# Shaping a nanobody against a clostridial TipAS domain

The target is a TipAS antibiotic-recognition domain-containing protein from Clostridium. Its binding site is mostly helical, with aromatic and aliphatic side chains among polar ones, and takes in some loop residues.

Target sequence: MCPLLYTNTNNKEKWGDINQETSEIFKGFAELRNSDPGSEEVQELVRRWQKYITDNFYTCTNEILSGLGLMYVEDERFKENLDKNGEGTAKLMAEAIKIYCSK

Starting nanobody (VHH): QVQLVESGGGLVQAGGSLRLSCAASGYTSSISAMGWFRQAPGKEREGVAAMSTVEPRILYADSVKGRFTISRDKGKNTVYLQMDSLKPEDTATYYCAAASVLRGGDDLWQWGQGTQVTVSS

Backbone model:
């Protein structure tokens, strides 16, 4: 399929591939929602999310990412949307991002 | 949420032109990208063109490069798709889409209702 906003390096052939990465990332956060936000697995999901934003939308610095993490839990509309992946997903993301951006 | 309303679709002869418009309203301050996708009957939805609302980044599908031009108003709330040198294979429902990094998973992209573009030979 056509090249998209983010990457053209792999054998991605359909628009579904762009949605697949974000779906996998958020499924991962939801599966780990009761886990240590500082764990390697959770921190890798944060890295993948930051890279996804940077590749597809704009350069997502740690300063910007830290602000997003705050918004995920401070605005009920965003928290509720993220928690459709599993209750507690937004909270895990916010805590994990805070750790990630403090390093 | 964001509401997206497309306009400008229609029937056109091969080689002709159309200009699609999409107005975004609602919570637009979080929009990170806007773009156009299309879906022909029996096929999967595919990306056509997209642009960041933050940085000067524009991408086109290879099949439309050189023929289609995406642009938007300075206010960030309306995006356009100028479609020139149209071919029968461009026939599809064209959807305006907006992405927000404050959403995730399958809800990252929000979609309009679609506007039909039909290119006759």

Numbering runs sequentially along each chain, without an antibody scheme. All structures and binding outcomes here are computed estimates, and none has been measured. Each mutant is made from, and compared with, the working design, meaning the best one so far.

## V101I

CDR3's V101 sits against target I53, F57 and L68, its backbone hydrogen-bonded to Y72. How does isoleucine fare there?

The swap is predicted to be deleterious. I101 keeps those contacts and adds target Y58, so the contacts alone don't explain the loss.

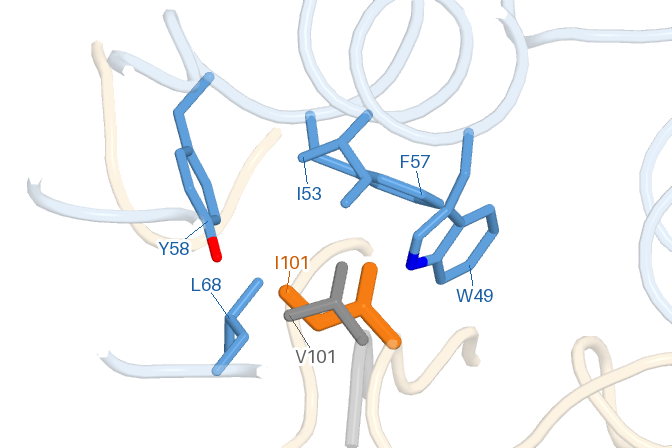
V101I beside target I53, F57, Y58 and L68, with the old side chain gray, the new one orange and target residues blue. The close-ups each come from a single predicted structure, whose polar contacts are dashed; the text goes by what most predictions agree on, which may be fewer bonds.

## G105L

G105 in CDR3 makes a backbone hydrogen bond to target T22. What happens with leucine?

The prediction is strongly deleterious, and the complex cannot be modelled reliably. The loop may need glycine's small size or backbone freedom.

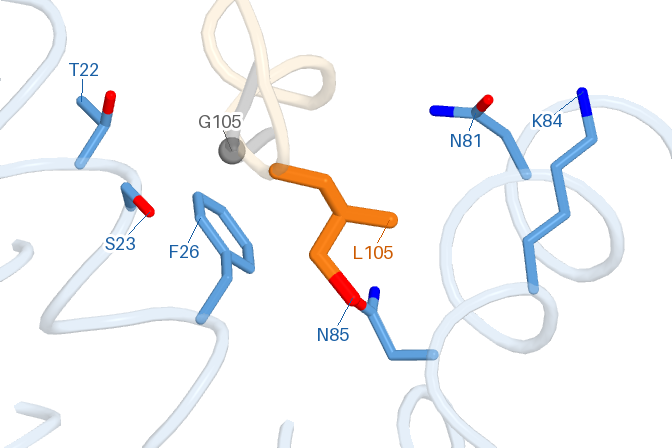
G105L near target T22, F26 and N85.

## A33L

CDR1's A33 rests against target F57. What does a larger hydrophobic side chain do?

Leucine is predicted to be deleterious. Its placement is uncertain, but there may be little room beside the target's ring.

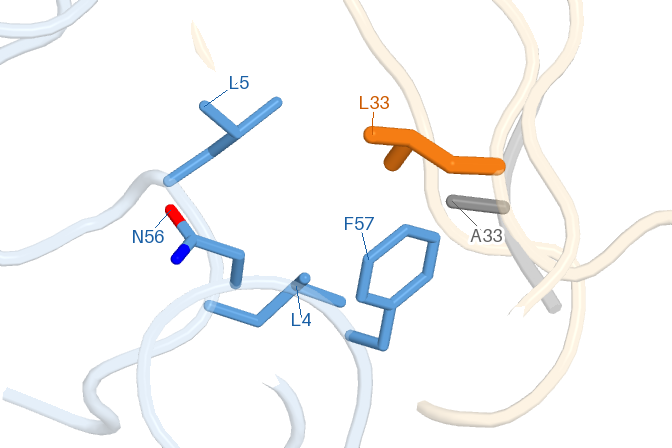
A33L near target N56 and F57.

## Y27F and L102W

CDR1's Y27 touches target R77 and F78, while CDR3's L102 touches M71, Y72 and F78. How do phenylalanine at 27 and tryptophan at 102 fare together?

The pair is predicted to be deleterious and yields no dependable binding geometry. The missing hydroxyl, the added bulk or both could be responsible.

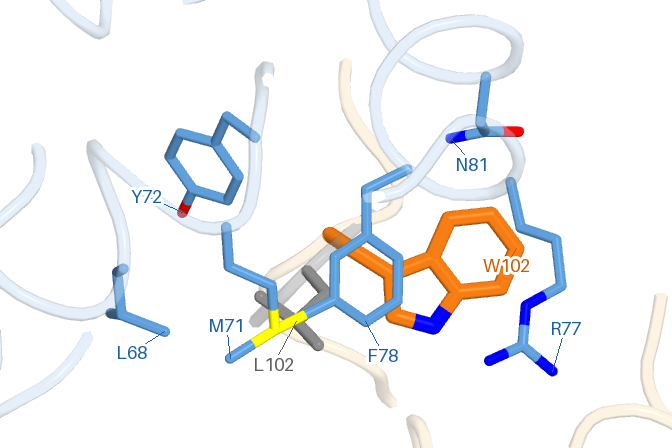
L102W among target M71, Y72 and F78.

## D107G

D107 in CDR3 hydrogen-bonds to target N81 and forms a salt bridge with K84. What follows from removing its side chain?

This is predicted to be beneficial, and G107 joins the working design. It makes no consistent target contact. Perhaps the polar bonds scarcely repaid the cost of shedding water, or glycine lets the loop settle better.

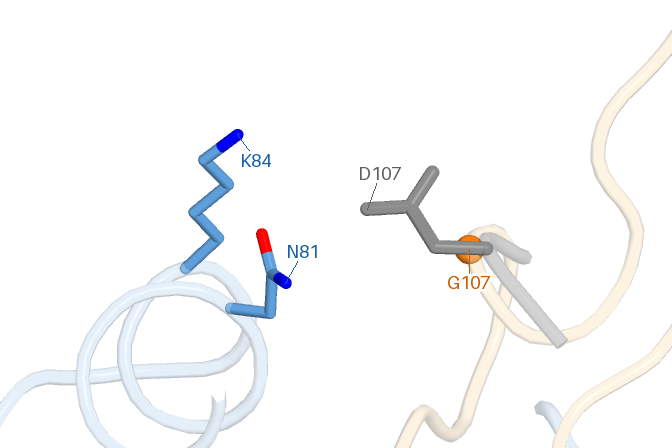
D107G near target N81 and K84.

## R103W

CDR3's R103 only grazes target N81 and L82. What does tryptophan make of this position?

The mutant is predicted to be deleterious. W103 forms a backbone hydrogen bond to target N81, while binder Y27 bonds to target R77 and binder W109 meets target F57. These gains leave the result unexplained, though the large ring finds no packing partner.

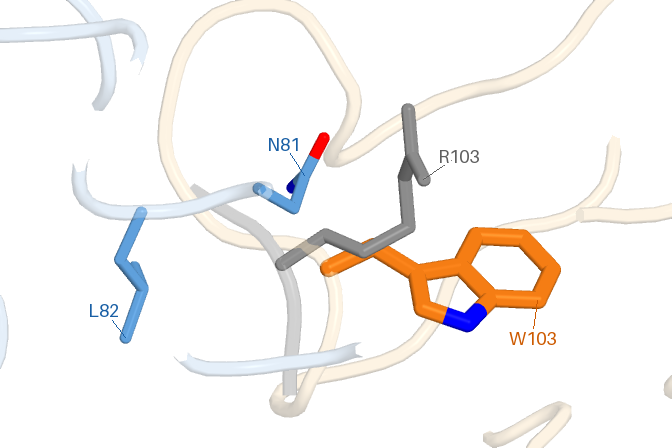
R103W near target N81 and L82.

## S32G

S32 in CDR1 lies against target F57. How does glycine compare?

A strongly deleterious effect is predicted. G32 hardly reaches that ring, suggesting that a side chain here supports the contact or steadies CDR1.

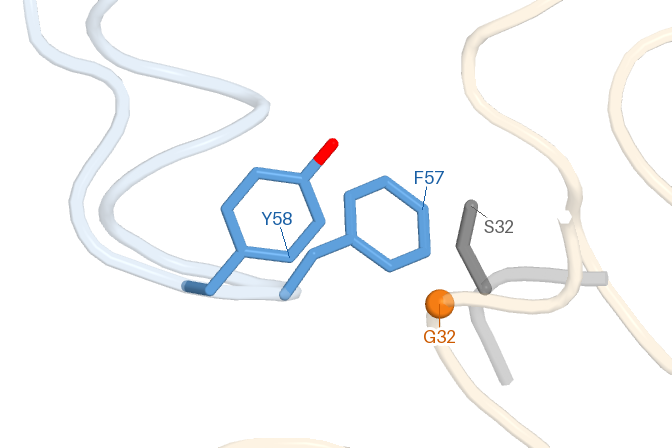
S32G beside target F57 and Y58.

## V101F

Binder V101 now nestles among target W49, I53, F57 and L68, still bonded to Y72. What if it becomes phenylalanine?

That is predicted to be highly deleterious, and no trustworthy complex emerges. Given the isoleucine result, this hydrophobic pocket seems sized for valine.

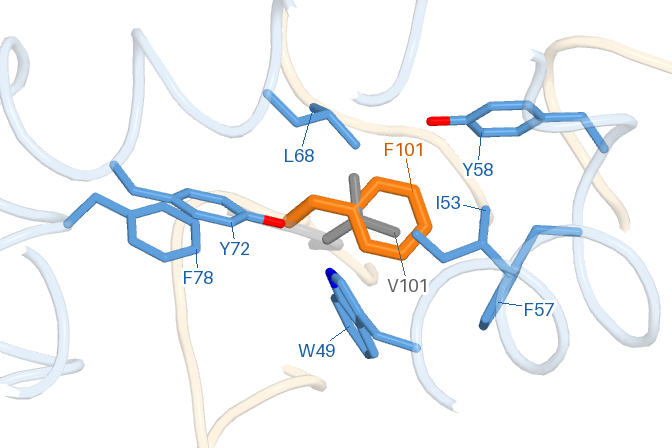
V101F among target W49, I53, F57 and L68.

## Y27M and L108F

Binder Y27 contacts target R77 and F78, and CDR3's L108 contacts target T22, Y52 and F57. What comes of methionine at 27 with phenylalanine at 108?

Together they are predicted to be deleterious. Both keep their partners, F108 adds target W49, and binder R103 and G104 engage target N81. However, binder E55, G105 and D106 lose hydrogen bonds to target T59, T22 and S23, respectively. Those losses may outweigh the gains, but neither swap can be singled out.

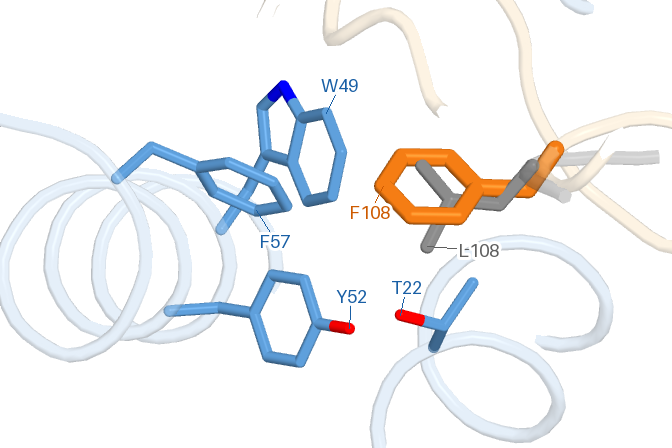
L108F among target T22, W49, Y52 and F57.

## L59Y

In the working design, CDR2's L59 touches target K14 and W15. How does tyrosine do?

It is predicted to be beneficial and is carried forward. The nanobody shifts, and Y59 lies against target C2, L4 and L5. Its broad ring may suit this hydrophobic N-terminal stretch, though the repositioning could matter as much.

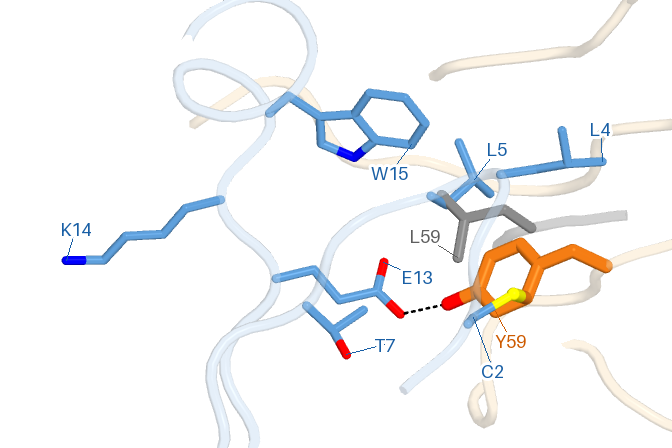
L59Y with target C2, L4, L5, K14 and W15.

## L102Y

Binder L102 now meets target L68, Y72 and F78. What changes with tyrosine?

The swap is predicted to be neutral, so leucine stays. Y102 retains those partners and adds target M71. The patch apparently accepts this ring without rewarding it.

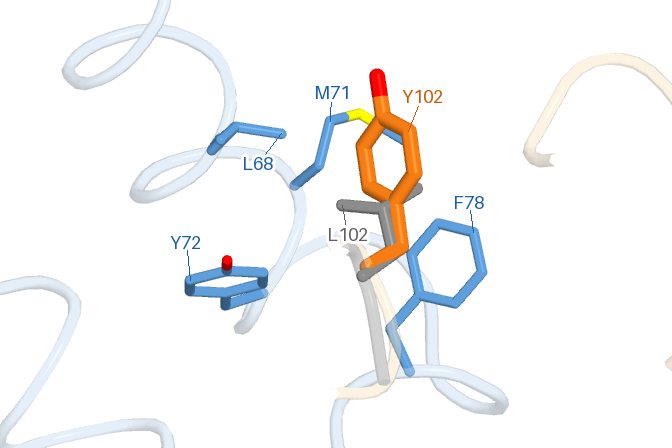
L102Y among target L68, M71, Y72 and F78.

## V101I with Y59 present

Binder V101 still sits among target W49, I53, F57 and L68. How does isoleucine fare in this background?

Here it is predicted to be strongly deleterious. I101 trades target W49 for Y58. Binder E55 loses a hydrogen bond to target T59, and binder R57 and L102 lose contact with target F57 and L68, respectively. The extra carbon may keep the loop from seating fully, disturbing its neighbors.

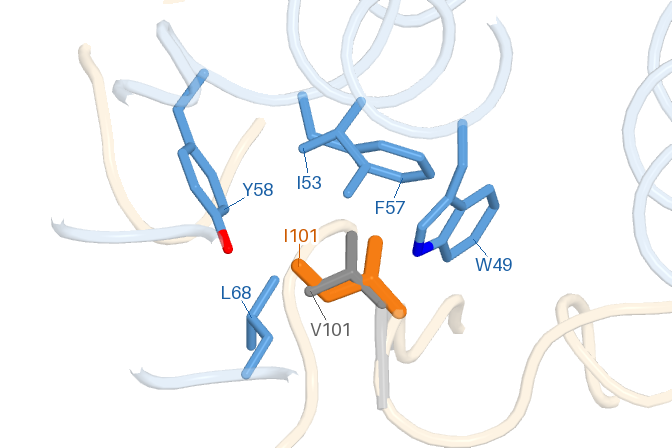
V101I among target W49, I53, F57, Y58 and L68.

## Y27R

Binder Y27 leans on target R77 and F78. What does a positive charge do here?

Arginine is predicted to be deleterious. It forms a salt bridge with target D75 but sits close to the like-charged R77 and leaves F78. Binder S30 also loses target F78, and binder Y59 loses target C2. Repulsion and lost packing probably outweigh the new ion pair.

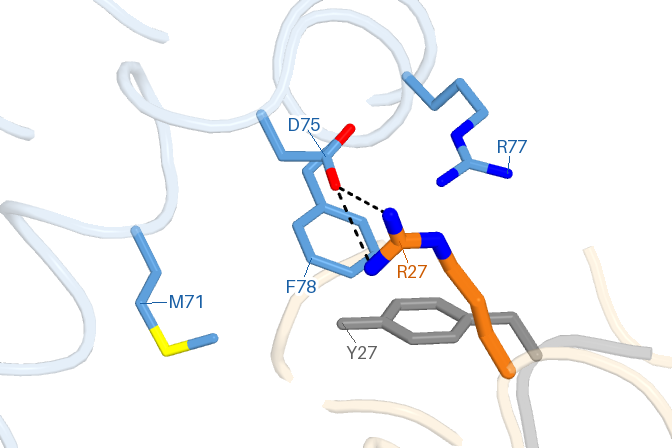
Y27R near target D75, R77 and F78.

## G105L with G107 and Y59 present

Binder G105 retains its backbone bond to target T22. What does leucine do in this setting?

Again the prediction is severely deleterious, with no reliable placement. The same result in both backgrounds suggests a local need for glycine.

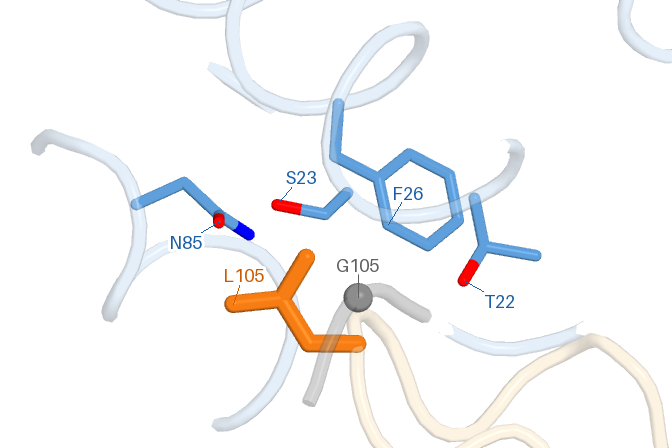
G105L near target T22, S23, F26 and N85.

## S32D and A50L

Binder S32 touches target F57, and CDR2's A50 touches target L4. How do aspartate at 32 and leucine at 50 perform together?

The combination is predicted to be beneficial, and both enter the working design. As the nanobody shifts, D32 contacts target F57 and Y58, and L50 meets target W15. Binder W109 gains target F57 and a hydrogen bond to Y52, and binder P56 reaches target L5. Binder S30 releases target F78, and binder Y59 releases target C2 and L5. Better coverage of the target's aromatics may explain the gain, which cannot be credited to either swap alone.

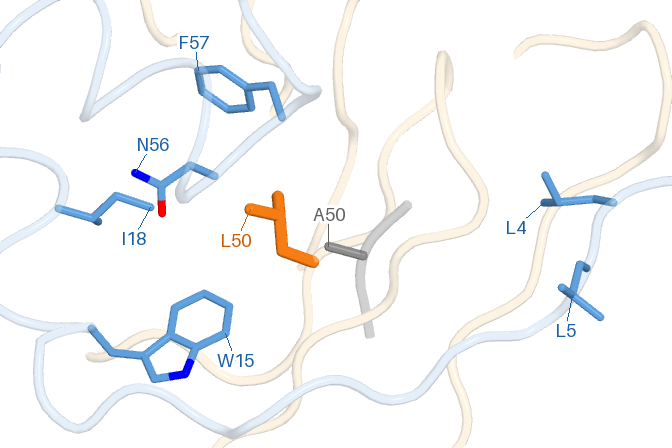
A50L near target L4, W15 and I18.

## L108G

Binder L108 now lies against target T22, W49 and Y52. What happens with glycine?

The effect is predicted to be strongly deleterious. G108 merely brushes target N19, and the nanobody moves. Binder P56 loses target L5, and binder Y59 loses a hydrogen bond to the backbone of target D55. Leucine probably serves as a hydrophobic anchor.

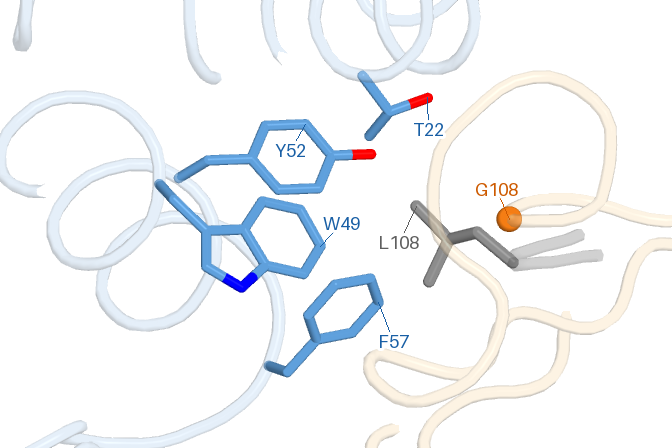
L108G beside target T22, W49 and Y52.

## R103F

Binder R103 now makes a backbone hydrogen bond to target N81. How does phenylalanine compare?

This swap is predicted to be beneficial and is kept. F103 preserves the bond and settles against target R77, F78 and N81. Binder G107 gains a backbone bond to target N81 and binder L108 regains target F57, although binder P56 loses target L5. The ring seems to find packing that tryptophan missed, but that mutant had a different background, so size may not be the whole explanation.

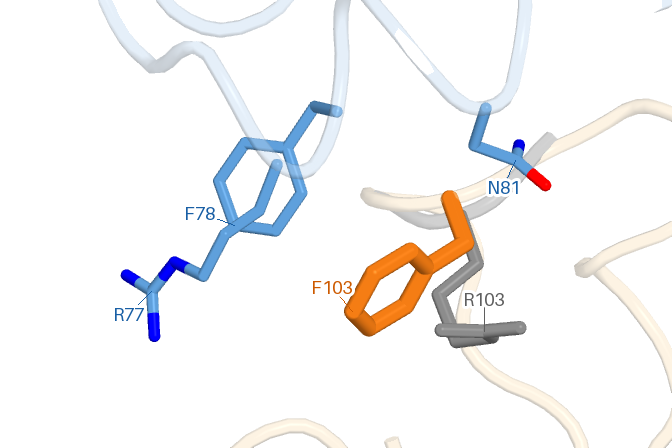
R103F beside target R77, F78 and N81.

## What this target wants

The best design overall carries S32D, A50L, L59Y, R103F and D107G. It is predicted to bind far better than the starting nanobody, with a confidently modelled interface.

Final sequence: QVQLVESGGGLVQAGGSLRLSCAASGYTSSIDAMGWFRQAPGKEREGVALMSTVEPRIYYADSVKGRFTISRDKGKNTVYLQMDSLKPEDTATYYCAAASVLFGGDGLWQWGQGTQVTVSS

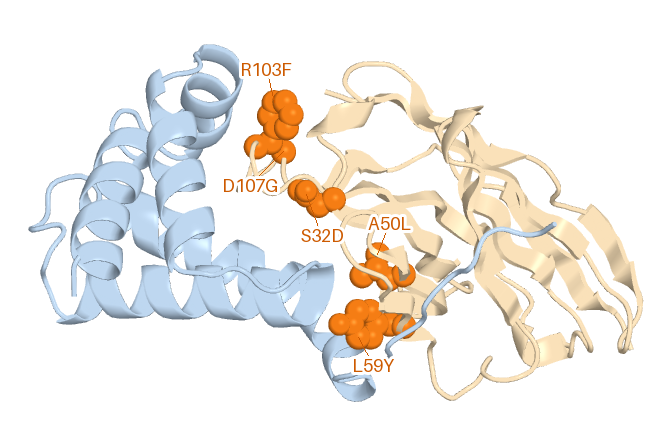
The final complex, with the target pale blue, the binder pale orange and the changed side chains as orange spheres.

The predictions favor a closely fitted, hydrophobic CDR3. That means valine at 101 among target W49, I53, F57 and L68, leucine or tyrosine at 102 near target M71 and F78, phenylalanine at 103 against target R77 and F78, and leucine at 108 beside target W49 and Y52. Glycine is preferred at 105 and 107, and the loop's backbone supplies hydrogen bonds to target Y72 and N81.

In CDR1, they favor tyrosine at 27, alanine at 33 against target F57, and a side chain at 32. The aspartate there was tested only together with leucine at 50, which joins binder F37 and Y59 around target W15. Binder S52, E55 and R57 add hydrogen bonds along the target's T54 to T59 stretch.

The models argue against added bulk at binder positions 33, 101 and 105, tryptophan at 103, glycine at 32 or 108, and arginine at 27 beside target R77. Extra contacts and salt bridges do not guarantee a predicted gain, and a snug fit appears to matter more.